Recognition of Hafnia type-1A pilin by a nanobody

A site built from strands and loops asks a binder to solve several chemical problems at once. Nonpolar side chains need to be covered, carboxylates need water or a countercharge, and any amide that becomes buried needs a hydrogen-bonding partner. Type-1A pilin from Hafnia presents such a mixed surface, and the binder here is a 113-residue nanobody. All structures and binding effects described are computational predictions, not measurements.

The target sequence, which may represent one domain of the protein, is MSLNKSVLCLALSLAAFSQCSMAKDGTINFTGSIVESPCVVSRDTQYQDVNLGEVQSSTFVQAKDTSAFKDFNIDLEECNTTTLKNANVTFRGTSDDIDTDLLAVGGEAGAAKGVGIEITDQSGAIVSMNKASSDMSLVNGQNILYFKARYKATKVPVVSGHANAQADFQIAYK

The starting nanobody is QVQLVESGGGLVQPGRSLRLSCAASGYTYSIGLMAWYRQAPGKQRELVASIFSDGRTKYADSVKGRFTISRDNGKNTVYLQMNSLKPEDTAVYYCNVFNLKYWGQGTQVTVSS

Folding the sequences together gives this model.
Amino acid sequence: MSLNKSVLCLALSLAAFSQCSMAKDGTINFTGSIVESPCVVSRDTQYQDVNLGEVQSSTFVQAKDTSAFKDFNIDLEECNTTTLKNANVTFRGTSDDIDTDLLAVGGEAGAAKGVGIEITDQSGAIVSMNKASSDMSLVNGQNILYFKARYKATKVPVVSGHANAQADFQIAYK
Amino acid sequence: QVQLVESGGGLVQPGRSLRLSCAASGYTYSIGLMAWYRQAPGKQRELVASIFSDGRTKYADSVKGRFTISRDNGKNTVYLQMNSLKPEDTAVYYCNVFNLKYWGQGTQVTVSS
């Protein structure tokens, strides 16, 4: 293999075809995707933390007792409602073992026991884990999908501890 | 049934102000989100401003800095203060207290010389 290199680089190896290359000063990677969706979920609500606060265990005297609601929302932007005019949301996650409508909390050492997280729509209707919410009407442009969450006792006495959970959400347009 | 009664619209000259009100009734739960929408002739309805029960607000870009949404939780009433009105703000304005298909008659706002 000659090192002369100017013109003879054509046929001999993968490294040989590379010999026509030059040192580069840097690389810029462009990434992204082209998708079809009636709306874009805002970044601020695509990944969010909802703080349900510190709740005294004495709040839960019997099963189905609840903490105060905290609200949260999913913002939709750039909605095009020419064809699809409604949305619903499914919150996906581990259901509570006693009340499968609730999002399970805990699972780690020191976690609270006897509570789950209840999600509702604005009317207070339960949005069960892993099931679609009621339909919400959309307008062109910006939309707000509004929800509420709270702790709900499944078994008393509630054992105090960290009461954290995680859910993904999926939006269906119709 | 839920009832929404909008008021405060009218004909005004550019640069003037109007204050819209909307009272909501006929429901059995507290209202977390209240919003103003508008629909110009030949256009689709759009979100103008929203306010949560905790006072957080959001505005359409076309009205930021000119419009202010506020609410009275004790009366379940939402207000829209519209300053520096432009001809482009001409529309029927609707309130909505949750994402329902029911809309009131709205209140007409006309901005022209």

Residues are numbered sequentially along each chain, not by an antibody convention. In the starting model, the nanobody's CDR1 and CDR3 loops meet at the target's loop residue Gln122, and CDR1 also covers the target's strand residues Ile144 and Tyr146. CDR2 forms salt bridges to the target's Asp71 and Asp75, while framework residues lie against its Val139, Asn140 and Gln142. Each variant carries one substitution in the nanobody and is compared with the template, the best design up to that point.

Relative to the starting design, F98V in CDR3 greatly strengthens the predicted association with the target. Phe98 rests against the pilin's Gln122, whereas Val98 makes a backbone hydrogen bond to that residue and contacts the pilin's Ile144. The neighbors adjust: Val97 trades its own backbone bond to Gln122 for a packing contact, and Asn99 gains a hydrogen bond to the backbone of Ile144. The compact, branched valine probably lets this stretch of the loop settle in a way the aromatic ring does not. This variant becomes the template.

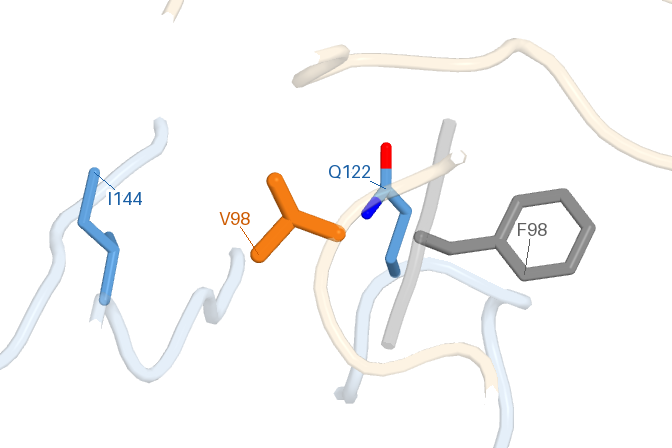
F98V beside target Gln122 and Ile144, with the old side chain in gray, the new one in orange and target residues in blue. Only one of the repeated predictions is pictured each time, with dashes for its possible hydrogen bonds; the text counts only contacts that most of the models share.

Predicted affinity declines with I31M, in CDR1. Ile31 only grazes the pilin's Gln122, and Met31 makes no steady contact with the target. The nanobody's Tyr29 also loses the contact it has with Gln122 in this template, so the flexible methionine may support the loop less well than isoleucine.

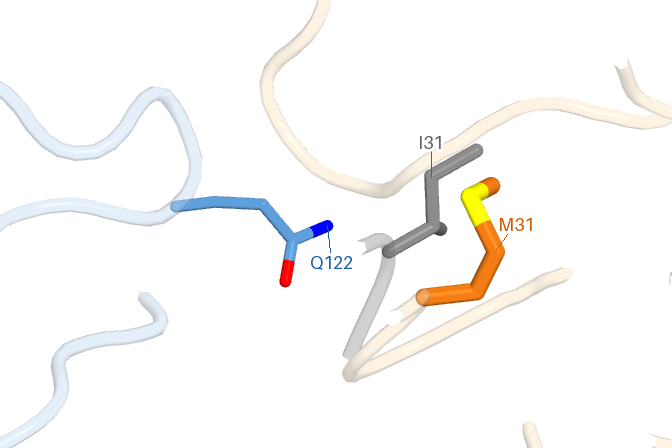
I31M and target Gln122.

If the binder is given N99Q, in CDR3, it is expected to bind about as well as before. Asn99 lies against the pilin's Met136 and hydrogen-bonds to the backbone of its Ile144 and Tyr146, while the longer Gln99 merely brushes target Asp121 and Ser137. Several neighboring interactions disappear, including the backbone bond from Val98 to Gln122, but Val98 gains contact with Tyr146 and the nanobody's Leu100 with Ser137. These gains may offset the losses. The template keeps asparagine.

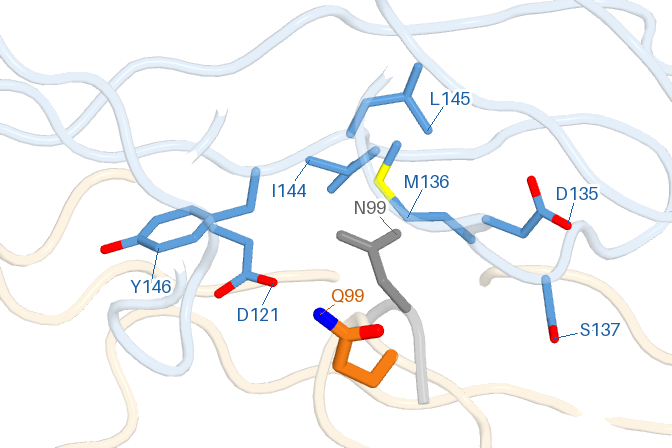
N99Q among target Asp121, Met136, Ser137, Ile144 and Tyr146.

In the L33I variant, predicted recognition of the target is far poorer than in the template. Both versions of this CDR1 residue make a backbone hydrogen bond to the pilin's Gln122 and cover its Ile144 and Tyr146, so the contacts do not explain the loss. Isoleucine branches one carbon nearer the backbone, which could spoil a close fit without changing the partners.

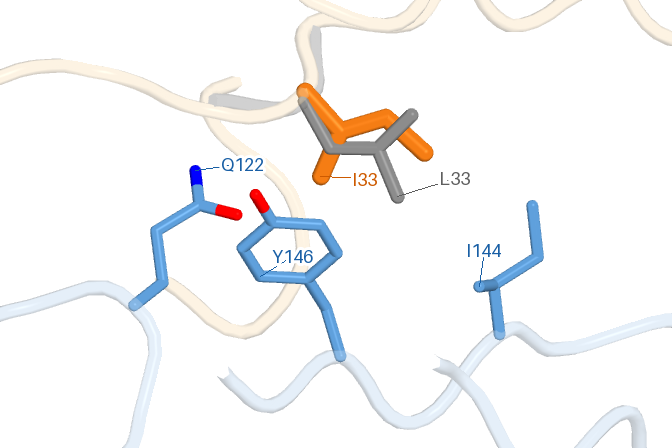
L33I with target Gln122, Ile144 and Tyr146.

According to the structural model, I31L decreases binding. Leucine, like isoleucine, only skims the pilin's Gln122, and the contacts reveal no cause. Since methionine also does worse here, isoleucine may matter more for shaping CDR1 than for touching the target.

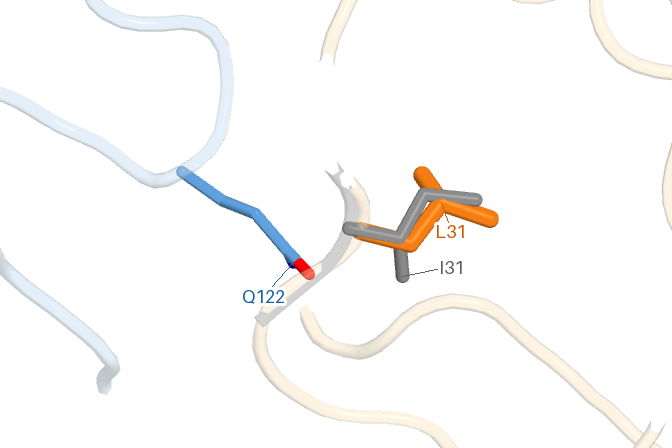
I31L and target Gln122.

G32L, also in CDR1, is predicted to weaken binding severely. Gly32 makes a backbone hydrogen bond to the pilin's Gln122, but with leucine no reliable arrangement of the complex emerges, so no new contacts can be described. Glycine permits close approaches and backbone angles that other residues disfavor, and either property might be needed here.

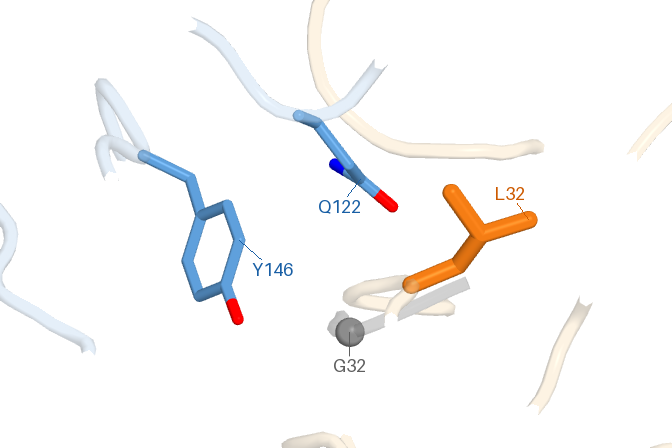
G32L near target Gln122 and Tyr146.

Relative to the template, G32N weakens the computed association. Asn32 retains glycine's backbone bond to the pilin's Gln122 and adds contact with its Tyr146, while the nanobody's Val97 loses its hold on Gln122. The added side chain seems to disturb the meeting of CDR1 and CDR3 by more than its new contact repays.

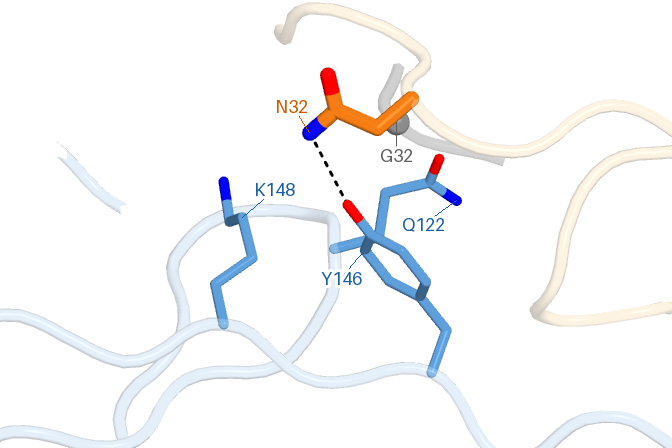
G32N with target Gln122, Tyr146 and Lys148.

Modelled affinity falls with V98M. Methionine has only glancing contact with the pilin's Gln122 and Ile144, where valine has a backbone bond to the first and rests against the second. Although Leu100 gains contact with target Ser137, Val97 slips from Gln122, Asn99 from Met136, and the framework's Arg45 loses a backbone bond to target Asn140. A long, flexible side chain appears to unsettle the surrounding interface.

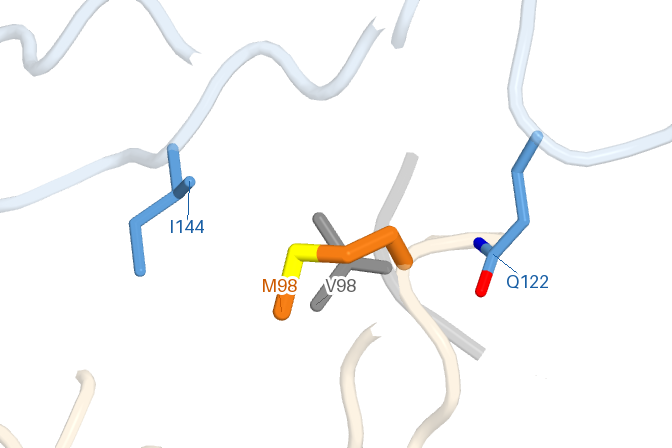
V98M beside target Gln122 and Ile144.

Given K101P, in CDR3, the binder is predicted to bind better. Lys101 makes marginal contact with the pilin's Asn86, Asp135 and Ser137, and Pro101 has no steady partner at all. The contact between Tyr29 and Gln122 and the backbone bond between Arg45 and Asn140 also vanish, so the contacts do not account for the gain. Proline restricts backbone rotation and may hold CDR3 nearer its bound shape. The template now carries both F98V and K101P.

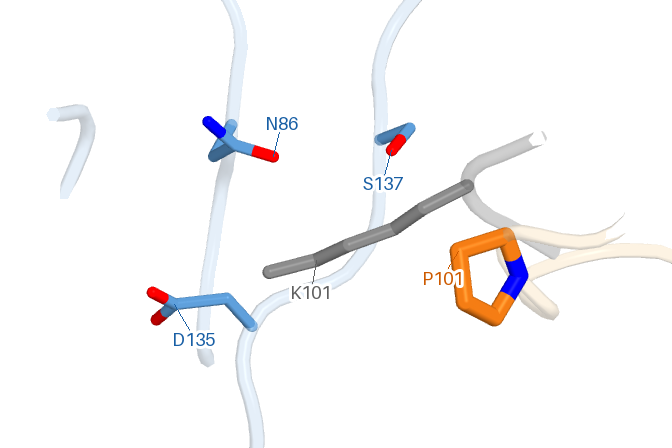
K101P near target Asn86, Asp135 and Ser137.

In the S50T variant, predicted recognition is poorer than in the template. Ser50, in CDR2, scarcely reaches the pilin's Ile144, whereas threonine, with its extra methyl group, lies against it. Such a nonpolar contact might seem useful, but the nanobody's Leu33, Leu47 and Val98 already surround Ile144, and the methyl may crowd them.

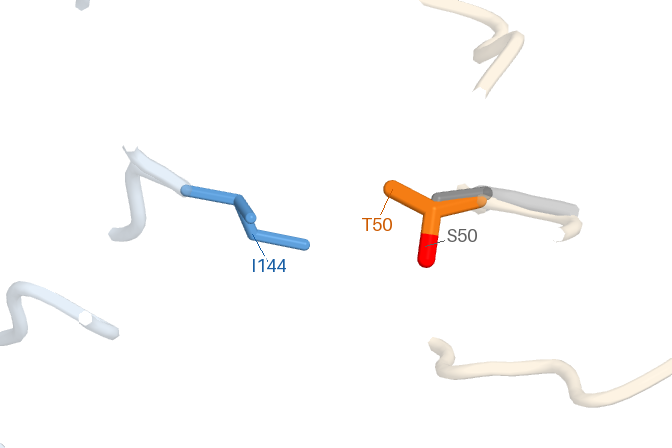
S50T and target Ile144.

The structural model indicates that N99W sharply decreases binding. Tryptophan keeps the contact with the pilin's Met136 and reaches its Asp121 and Phe147, but gives up asparagine's hydrogen bonds to the backbone of Ile144 and Tyr146. A broad ring is evidently a poor exchange for a small amide that can pair with the strand.

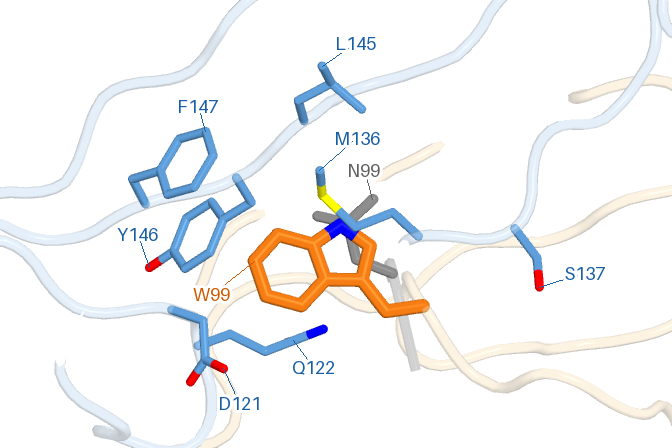
N99W among target Asp121, Met136, Tyr146 and Phe147.

R56Q, in CDR2, weakens predicted binding. Arg56 forms a salt bridge with the pilin's Asp71, and the shorter, neutral glutamine finds no lasting partner. Losing the complementary charge is the likely cause, particularly since the nanobody's own Asp54 lies near that carboxylate in the starting model.

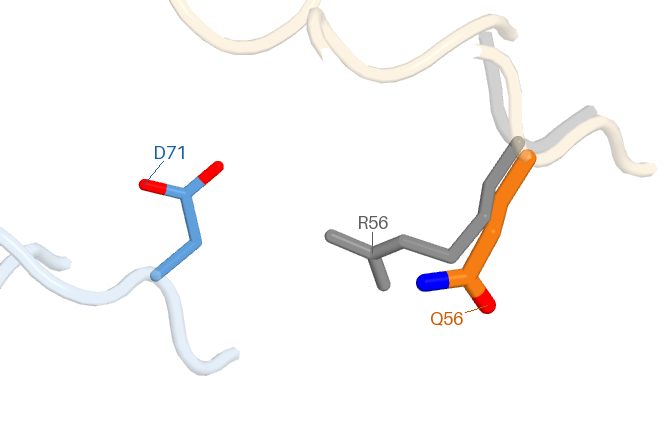
R56Q and target Asp71.

Relative to the template that now includes Pro101, N99Q greatly weakens the predicted association. Gln99 keeps the contact with the pilin's Met136 and the bond to the Ile144 backbone, and adds contact with its Leu145, but the bond to the Tyr146 backbone is missing. The nanobody's Tyr29 regains contact with Gln122. That missing bond cannot be the whole explanation, because the same substitution was neutral earlier while losing both bonds. Perhaps a loop stiffened by proline cannot rearrange to compensate; in any case, tolerance on one template need not transfer to another.

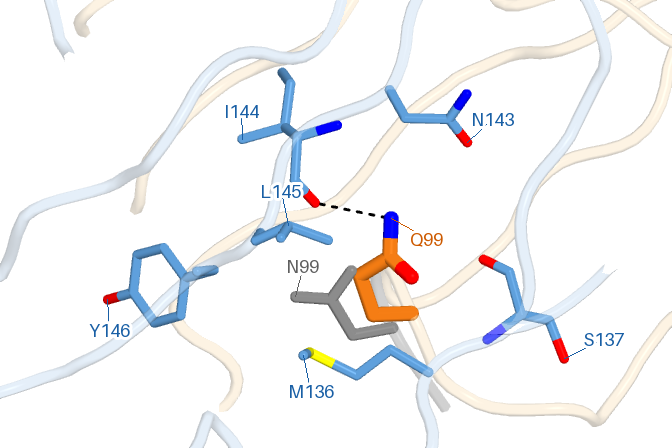
N99Q with target Met136, Ile144, Leu145 and Tyr146.

Computed affinity drops steeply with V98L. Leucine loses valine's backbone bond to the pilin's Gln122, which it now just grazes, and the contact with Ile144. Val97 also leaves Gln122, and Asn99 loses its bond to Tyr146. A new backbone bond from Asn99 to target Ser137 and a contact from the nanobody's Trp103 to target Val139 do not compensate. One additional carbon seems enough to shift the loop.

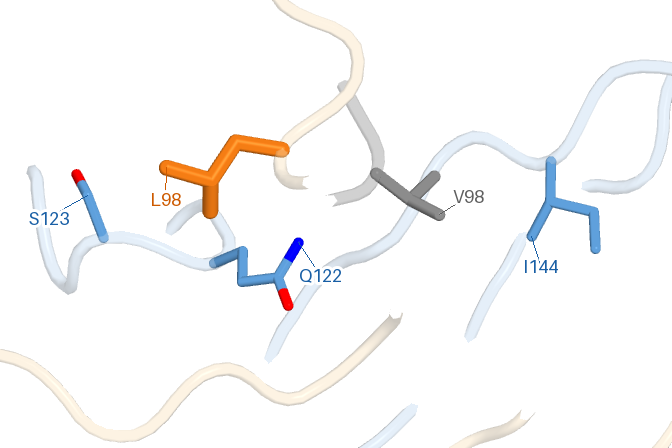
V98L beside target Gln122, Ser123 and Ile144.

If the binder is given G32F, it is expected to bind worse. Phe32 leans on the pilin's Gln122 but lacks glycine's backbone bond to it, and Trp103 replaces Arg45 against target Val139. Size alone does not order the results here, since phenylalanine costs less than leucine. All three replacements do worse, however, which suggests that the loop is best served by having no side chain at this position.

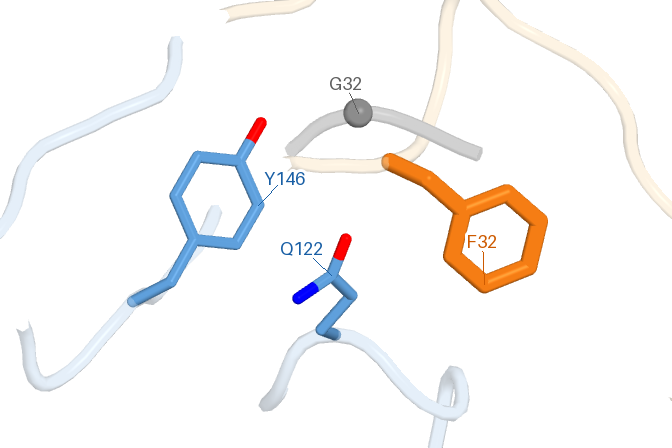
G32F near target Gln122 and Tyr146.

In the V98G variant, modelled recognition is far poorer than in the template. Glycine loses both the contact with the pilin's Ile144 and the backbone bond to Gln122. Val97 comes away from Gln122, and the salt bridge from Arg56 to Asp71 breaks, despite new interactions by the nanobody's Tyr29, Arg45 and Trp103. Valine's advantage over phenylalanine, methionine and leucine is therefore unlikely to be smallness alone. Its branched side chain probably both fills the space and positions the backbone.

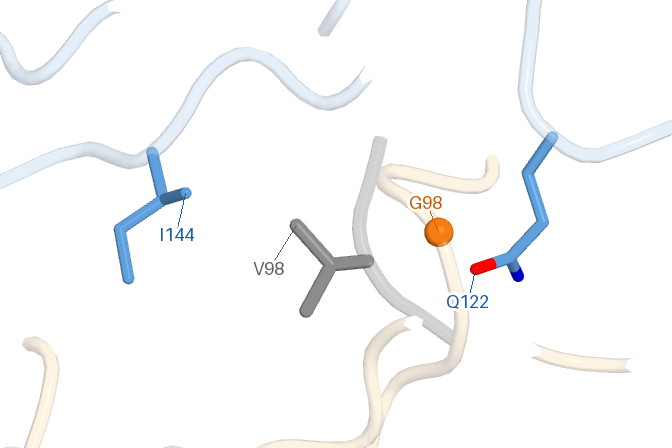
V98G beside target Gln122 and Ile144.

Y29F, in CDR1, leaves predicted binding essentially unchanged. Phenylalanine keeps tyrosine's contact with the pilin's Ser123 and adds one with Gln122, which suggests that the hydroxyl contributes little. The template retains tyrosine.

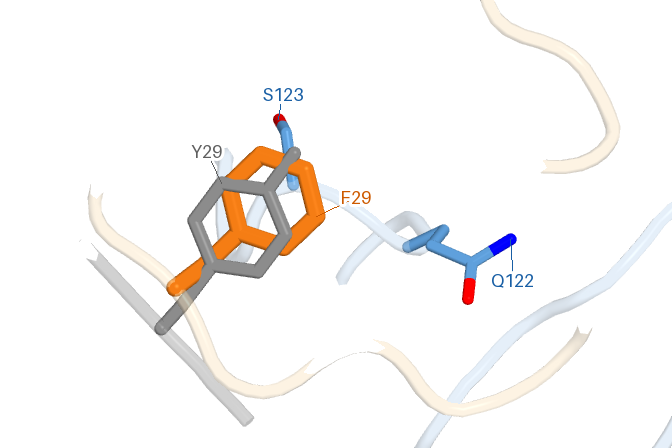
Y29F with target Gln122 and Ser123.

The best design overall carries F98V and K101P. It is predicted to bind far better than the starting nanobody, and its interface is modelled with confidence.

Its sequence is QVQLVESGGGLVQPGRSLRLSCAASGYTYSIGLMAWYRQAPGKQRELVASIFSDGRTKYADSVKGRFTISRDNGKNTVYLQMNSLKPEDTAVYYCNVVNLPYWGQGTQVTVSS

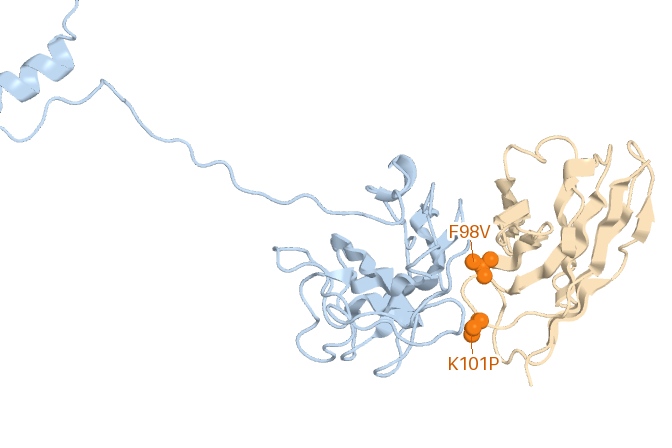
The final complex, with the target in pale blue, the nanobody in pale orange and the side chains that differ from the start as orange spheres.

On this pilin, the predictions favor a binder that meets target Gln122 with backbone hydrogen bonds, supplied by Gly32, Leu33 and Val98, and covers target Ile144 and Tyr146 with closely fitted nonpolar side chains. They favor leucine at binder position 33, the short, branched valine at 98, and at 99 an asparagine whose amide pairs with the target strand's backbone. Positive charge suits the acidic patch, with Arg56 facing Asp71 and Lys58 facing Asp75, although only the former was varied. The framework contacts around target Val139 to Gln142 are likewise untested. At the margins, isoleucine at 31 and proline at 101 are preferred despite little direct contact, and either tyrosine or phenylalanine serves at 29. The changes to avoid, according to the predictions, are adding a side chain at 32, moving the branch at 33, enlarging 50 or 99, neutralizing 56, and making 98 either larger or smaller. Throughout, they favor exact fit over simply touching more of the target.